Designing a minibinder against Cas6

A tryptophan on one strand of the target lies against a helix, a loop and a strand of the starting binder. The target is the CRISPR-associated endoribonuclease Cas6 from Actinomycetes, possibly one domain of it, and the binder has 65 residues. Nothing here is measured: all structures and binding effects are computational predictions.

Target sequence: MFPQARRMRGKYAAGGAGHGEFGSPLPELVQALALHFMNPAHSVLDWGGVALQVGSVTVQQAPSFTAGRARLRTVNPLHLSEYKQPEPGGEHTAVRALLPEDPAYPVALERNLNRRAETFGQDPGITVEGITWVGVRRTFRVSGQGHSGRRTGAPVEIELTGSSGALSALWSAGLGQQTGAGFGWVAA

Starting binder: LSDEQRVIVGLAPEDPDAEPPEDLEEQYEPFKKLIADFSGSVPYTPDELLEVIDWKPTFRPRRRR

A model of the two together, with the target as the first chain:
């Protein structure tokens, strides 16, 4: 359950330069993040007990997706949960992770992406046209605000149709649930 | 027309022998601390920011191409 120490000392060179990447469908947050990292007061991060020096800050624009189509691949696992319907007056509870082999997965994914687009102020006309690749399933523990627990997903590549704004927002914000925990990050 | 963007931040350990965490699970607590610190610069709470900011696990070394 806790093999991370061996992975932290994995095959990549110690002390090598790396990158952190952050995305948001809110352009003002992206600009504020860039300014935050350019501020000398924030130029050293404490990252899991390791001091990291900021060496560069670059801002990228999302692809335009003007054809209303996108093929998006996640680097991190995409997480979706199947919720039990609550009793009258109850609240939703997550029961189990949905995985790409589950018959319910494409419908649940499409529902999630449309809800995310609406949250970002975009048109909710997103269709999942297909799942073109499925990566290795992984499970991570997520802590916080009463949603603590293990989250399982697989990286995926999916074909989507929708408005250019919705597709760009999804590219910037990631796919699925628990994106703030790093799930669903879309490759460039 | 798209205004959505990403920030890419180059990072290097101050101690060249240090090995930063690579797994998502081990990077989430540092990420939450970064978000809490960043929240002082914007009119959003840390919890709100965690809903609208996604991130890629950091510190995979650049590989020779």
């Amino acid at each position: 359950m806790f093999p991370q120490a061996r992975r932290m000392r994995g095959k990549y060179a110690a002390g090598g330069a790396g990158h952190g990447e952050f995305g948001s469908p809110l352009p003002e947050l992206v600009q504020a993040l860039a300014l935050h990292f350019m501020n000398p007061a924030h130029s050293v991060l404490d990252w899991g007990g390791v001091a990291l020096q900021v060496g560069s800050v670059t801002v990228q624009q999302a692809p335009s997706f003007t054809a209303g189509r996108a093929r998006l691949r996640t680097v991190n696992p995409l997480h979706l949960s199947e919720y039990k319907q609550p009793e009258p007056g109850g609240e939703h509870t997550a029961v189990r992770a949905l995985l790409p082999e589950d018959p319910a997965y494409p419908v649940a994914l499409e529902r999630n992406l449309n809800r995310r687009a609406e949250t970002f102020g975009q048109d909710p006309g997103i269709t999942v046209e297909g799942i073109t690749w499925v990566g290795v399933r992984r499970t991570f523990r997520v802590s916080g605000q009463g949603h603590s627990g293990r989250r399982t997903g697989a990286p995926v590549e999916i074909e989507l149709t929708g408005s250019s704004g919705a597709l760009s927002a999804l590219w910037s914000a990631g796919l699925g649930q628990q994106t703030g925990a790093g799930f669903g990050w879309v490759a460039a | 027309l798209s205004d959505e963007q990403r920030v890419i931040v180059g990072l290097a350990p101050e101690d060249p022998d240090a090995e930063p965490p690579e797994d998502l699970e081990e990077q989430y607590e540092p990420f939450k601390k970064l978000i809490a610190d960043f929240s002082g610069s914007v009119p959003y709470t840390p919890d709100e920011l965690l809903e609208v900011i996604d991130w890629k696990p950091t510190f995979r070394p650049r590989r020779r191409r």

That tryptophan is the target's W47. The binder pairs two strands with the target's strands and lays its first helix across W47 and F22. Each variant makes replacements in the binder and is compared with the baseline, the best design so far.

How does K56->Q look for binding? Unremarkable, with predicted binding about unchanged. On the binder's second strand, lysine forms a salt bridge with the target's E21. Glutamine gives that up but hydrogen-bonds to the target's N76, keeping the backbone pairing with E21 and the contact with W185. The charge seems dispensable, and the starting design remains the baseline.

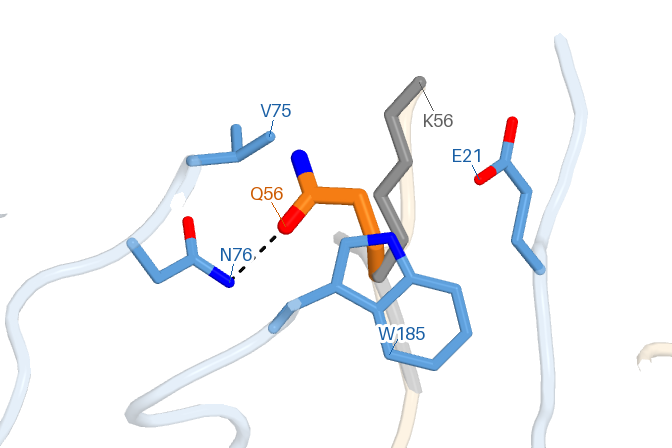
K56->Q, with the old side chain gray, the new one orange, and target residues E21, V75, N76 and W185 blue. Each close-up shows one of several predicted models, with close polar atoms joined by dashes; the text follows the consensus of the predictions, so the two can differ.

Does A12->V make this a weaker binder of Cas6? No, predicted binding holds about level. This first-strand position pairs through its backbone with the target's Q53. Valine preserves the pairing and also touches the target's A17, evidently to little benefit. Alanine stays.

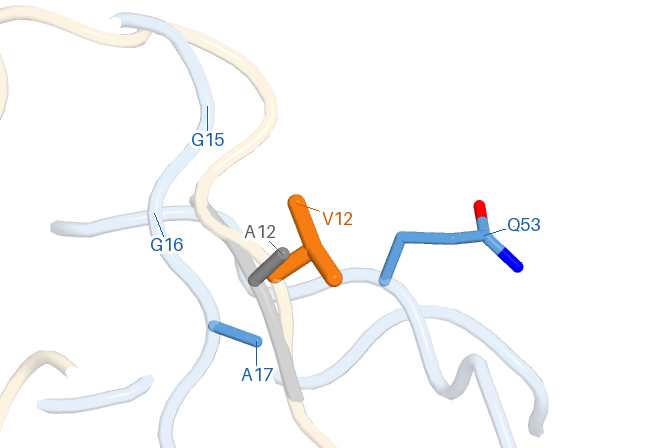
A12->V with target residues G15, G16, A17 and Q53.

Does I53->L make the association less stable? No, computed stability is about the same. In the loop before the binder's second strand, isoleucine rests against the target's L29 and L33. Leucine only grazes G23, S24, T179 and G180, so those particular hydrophobic contacts appear unnecessary. The baseline keeps isoleucine.

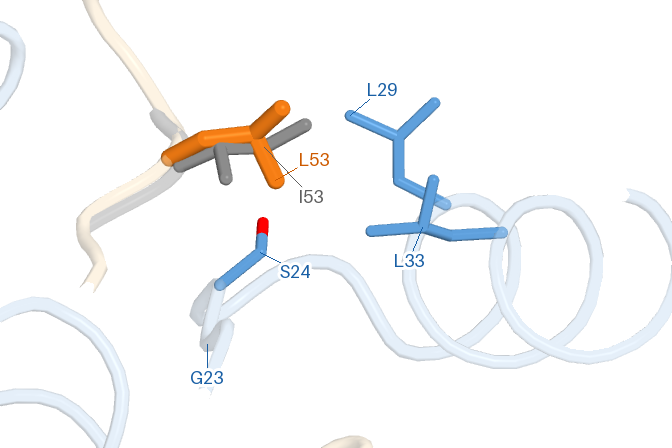
I53->L with target residues G23, S24, L29 and L33.

Which word fits the E26->N variant's binding, stronger or weaker? Neither; it is predicted to be about equal. Position 26, in the binder's first helix, has no lasting hold on the target with either side chain. Elsewhere, the binder's Q27 loses the target's W47 while the binder's W55 gains it, perhaps an even trade. The replacement is not kept.

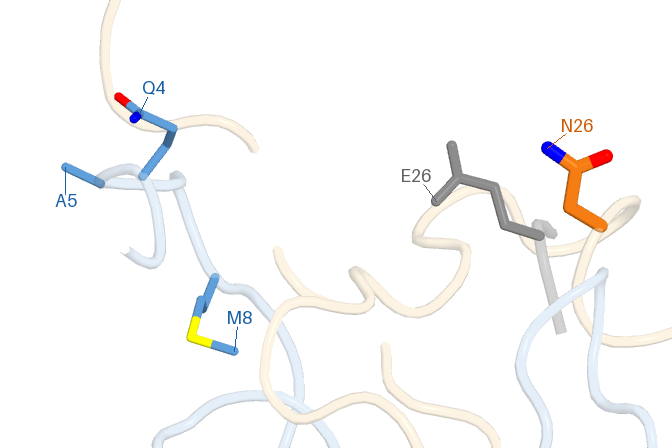
E26->N with target residues Q4, A5 and M8.

Would dropping Q5->T mean missing a better binder? Yes, it is predicted to bind better. At the start of the binder's first strand, glutamine lies against the target's V30, V59 and Q61. Threonine instead hydrogen-bonds to the target's S172 and pairs through its backbone with S24 and Q60. Its branched side chain favors strands and carries a hydroxyl, which probably helps seat this end. T5 enters the baseline.

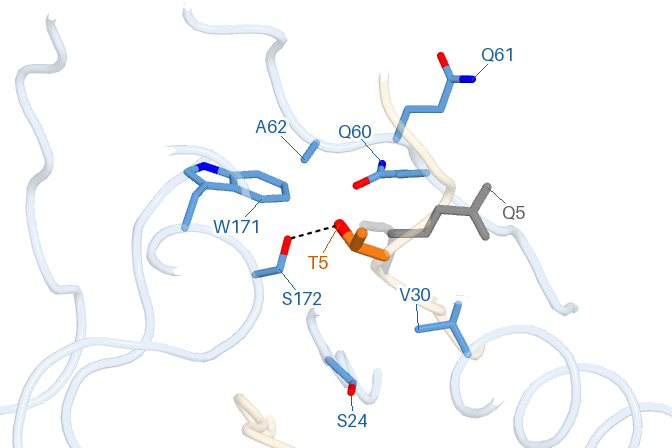
Q5->T with target residues S24, V30, Q60, Q61, A62 and S172.

How does P13->N look for binding? Much like the baseline, by prediction. Proline ends the binder's first strand against the target's Y12 and L52. Asparagine, which has the backbone NH that proline lacks, keeps L52 and adds backbone bonds to the target's G15 and G16. The binder's neighboring E14 loses side contacts with the target's V44 and A51, possibly canceling the gain. Proline stays.

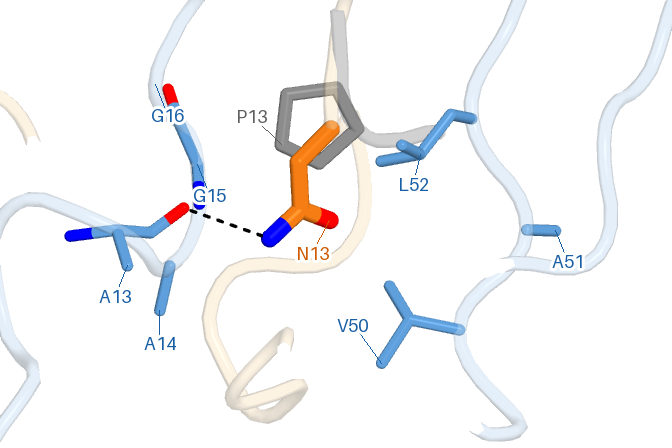
P13->N with target residues A14, G15, G16, A51 and L52.

Does I53->D make this a weaker binder? Yes, far weaker in the prediction. In this baseline, isoleucine only brushes the target around G23, L29 and G180. Aspartate just reaches the target's Q178, the binder settles differently, and its V52 loses a backbone bond to the target's S24. A charge may be hard to accommodate where isoleucine and leucine both fit. It is not carried forward.

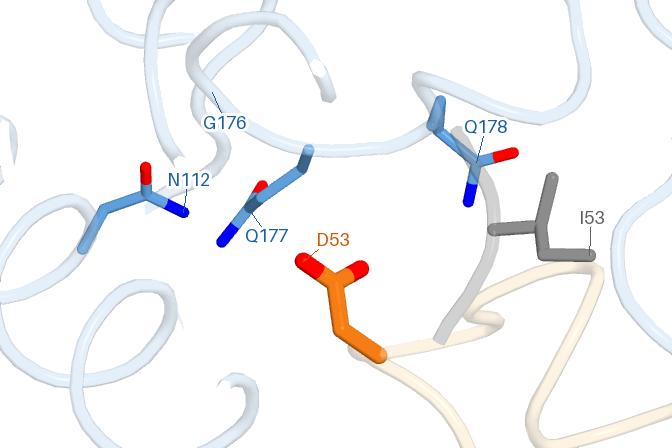
I53->D, with the old binder laid onto the new pose, and target residues N112, G176, Q177 and Q178.

Do G10->A and P30->A together make the association less stable? No, the modelled association becomes more stable. On the binder's first strand, A10 keeps glycine's backbone pairing with the target's G55 and S56 and adds contact with G55. In the first helix, A30 touches the target's W47, as proline does. Alanine may steady a strand better than flexible glycine and a helix better than proline, but neither replacement is tested alone. Both join the baseline.

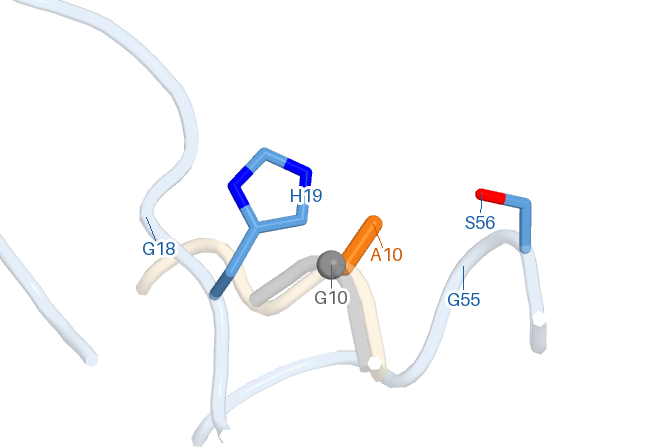
G10->A with target residues G18, H19, G55 and S56.

Is the I53->R variant's binding stronger or weaker? Much weaker, as computed. Isoleucine skims the target's F22, G23, S24, L29 and G180, whereas arginine finds no consistent partner. The binder moves, and its N-terminal residues lose contacts with the target's P27, Q60 and A62. Since both charges fare badly and leucine is tolerated, this loop probably needs a nonpolar residue, though isoleucine's faint contacts cannot explain so large an effect. The baseline stands.

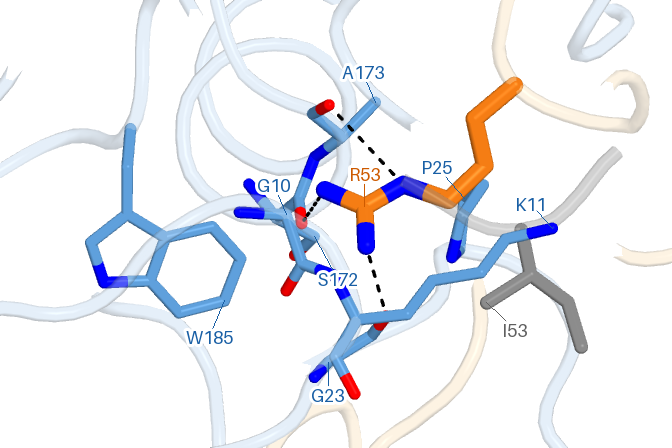
I53->R, with the old binder laid onto the new pose, and target residues G23, P25, S172, A173 and W185.

Would dropping the variant with R6->I and D37->A mean missing a better binder? No, predicted binding declines sharply. The binder's first-strand R6 lies against the target's W171 and W185 and hydrogen-bonds to the backbone of W171 and V186. Isoleucine keeps the strand pairing with Q60 and touches W171, but cannot make those side-chain bonds. In the binder's first helix, A37 loses aspartate's hydrogen bond to the target's H42, and the whole binder repositions. Either replacement could be responsible, and neither is kept.

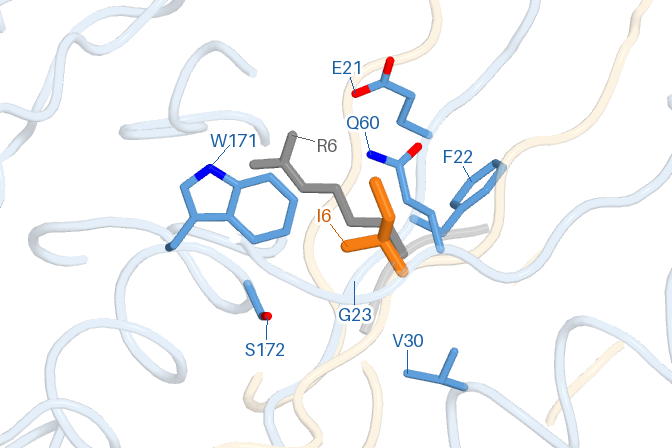
R6->I with target residues E21, V30, Q60, W171 and S172.

How do R6->L and P20->V look together? Poor; predicted binding deteriorates greatly. Leucine touches the target's Q60 and W185 but also lacks arginine's bonds to W171 and V186. In the loop before the binder's first helix, valine trades proline's slight contact with the target's W47, V50 and L52 for Y12 and A14. Losing R6 is common to this variant and the previous one, which suggests it matters without isolating it. Both replacements are left behind.

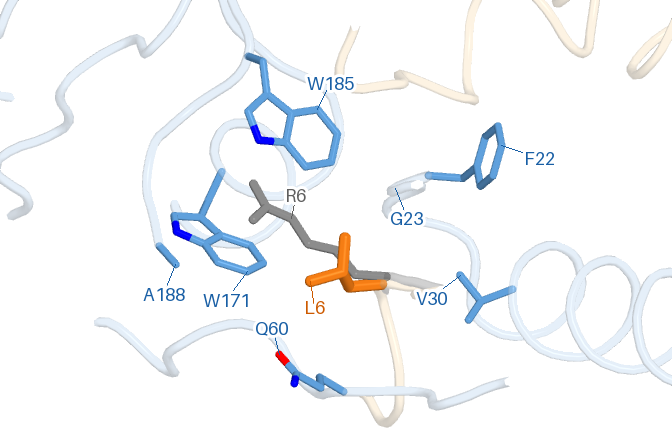
R6->L with target residues F22, Q60, W171, W185 and A188.

Does I8->K make this a weaker binder? No, computed binding hardly changes. On the binder's first strand, lysine loses isoleucine's contact with the target's Q60 but keeps H19, E21 and the backbone pairing with T58. These polar neighbors seem to accept either side chain, and no salt bridge to E21 appears. Isoleucine stays.

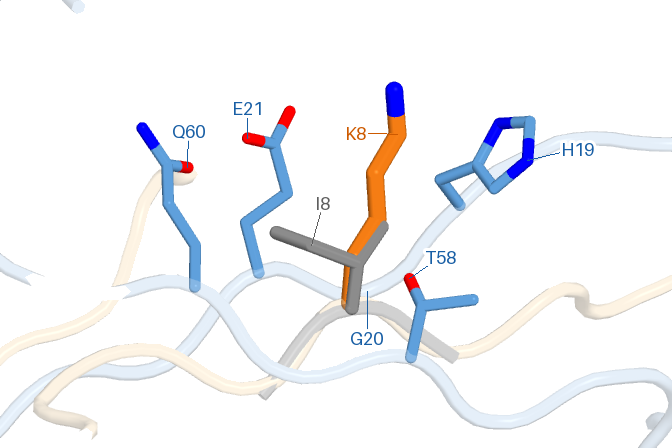
I8->K with target residues H19, G20, E21, T58 and Q60.

Does P57->M make the association less stable? No, it is predicted to become more stable. On the binder's second strand, proline touches the target's G182, while methionine reaches G20, F22 and W47. A long, flexible, nonpolar side chain plausibly fills the space by these aromatic rings, and removing proline may also suit the strand. M57 joins the baseline.

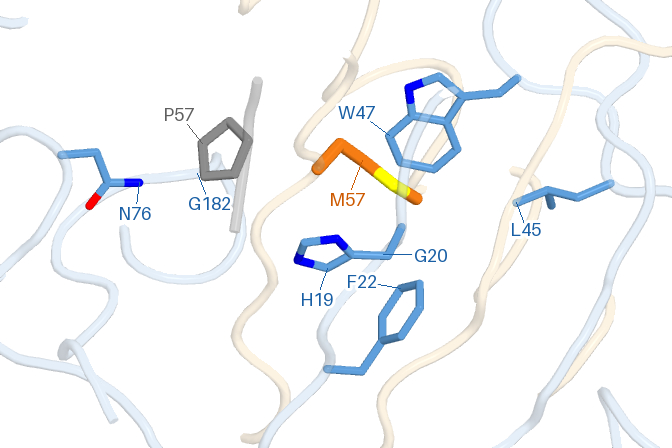
P57->M with target residues G20, F22, L45, W47 and G182.

Stronger or weaker: which describes the D3->S variant? Neither; the prediction is about equal. In the binder's N-terminal loop, serine touches the target's P27 and bonds through its backbone to A62, just as aspartate does. Neither contact calls for a charge, which may explain the indifference. Aspartate stays.

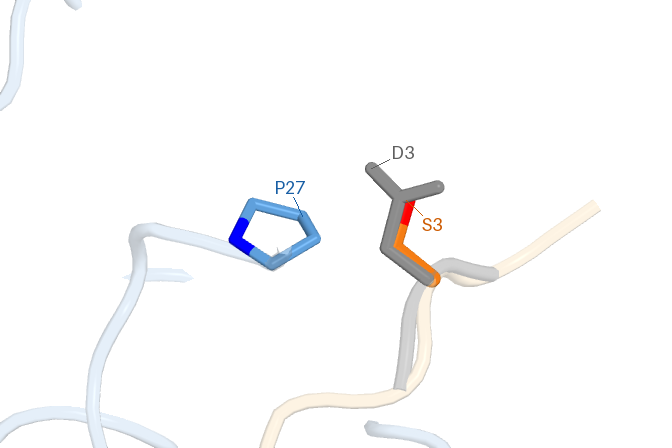
D3->S with target residue P27.

Would dropping E29->R mean missing a better binder? No, it is expected to bind about the same. Glutamate in the binder's first helix hydrogen-bonds to the target's S143, while arginine makes no persistent contact. That bond apparently contributes little, and the baseline is unchanged.

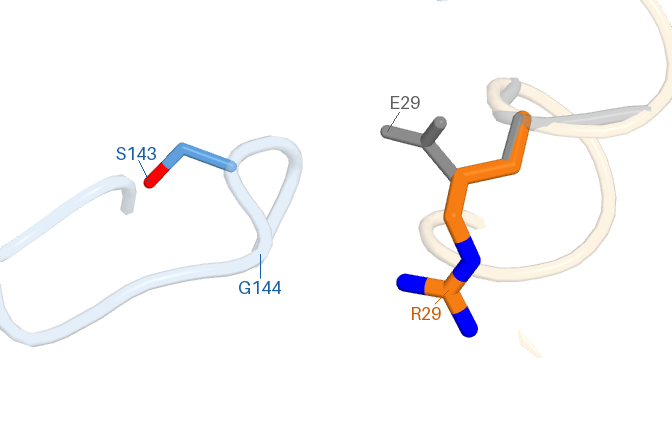
E29->R with target residues S143 and G144.

The best design overall carries Q5->T, G10->A, P30->A and P57->M. It is predicted to bind far better than the start, with a confidently modelled interface.

Final binder: LSDETRVIVALAPEDPDAEPPEDLEEQYEAFKKLIADFSGSVPYTPDELLEVIDWKMTFRPRRRR

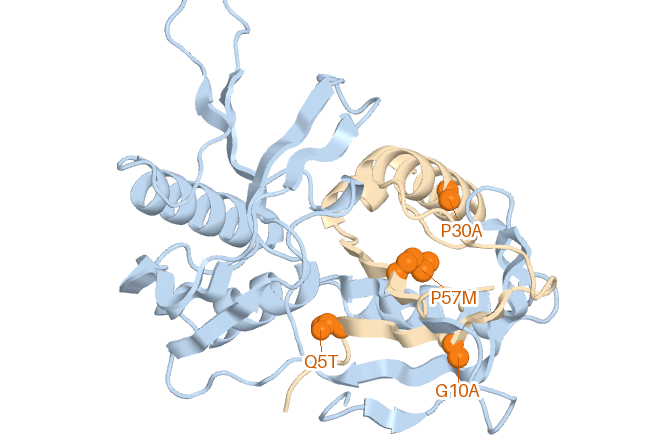
The final complex, with the target pale blue, the binder pale orange, and side chains that differ from the start as orange spheres.

What does this target want from a binder? The predictions favor two paired strands, around binder positions 5 to 12 and 54 to 58. They favor threonine at 5 by the target's S172, methionine at 57 against F22 and W47, and alanines at 10 and 30, supported only as a pair. Arginine at 6, bonded to the target's backbone beside W171, looks worth preserving. The binder's V7, V9, L11, F31, L34, F38 and W55 supply much of the modelled hydrophobic contact, though none is varied here.

The predictions favor isoleucine or leucine at binder position 53 and argue against charge there. They also discourage aliphatic replacements at 6, with the caveat that each comes with a second change. Positions 3, 8, 12, 13, 26, 29 and 56 tolerate the replacements tried, so gaining or losing a contact does not by itself imply a change in predicted binding.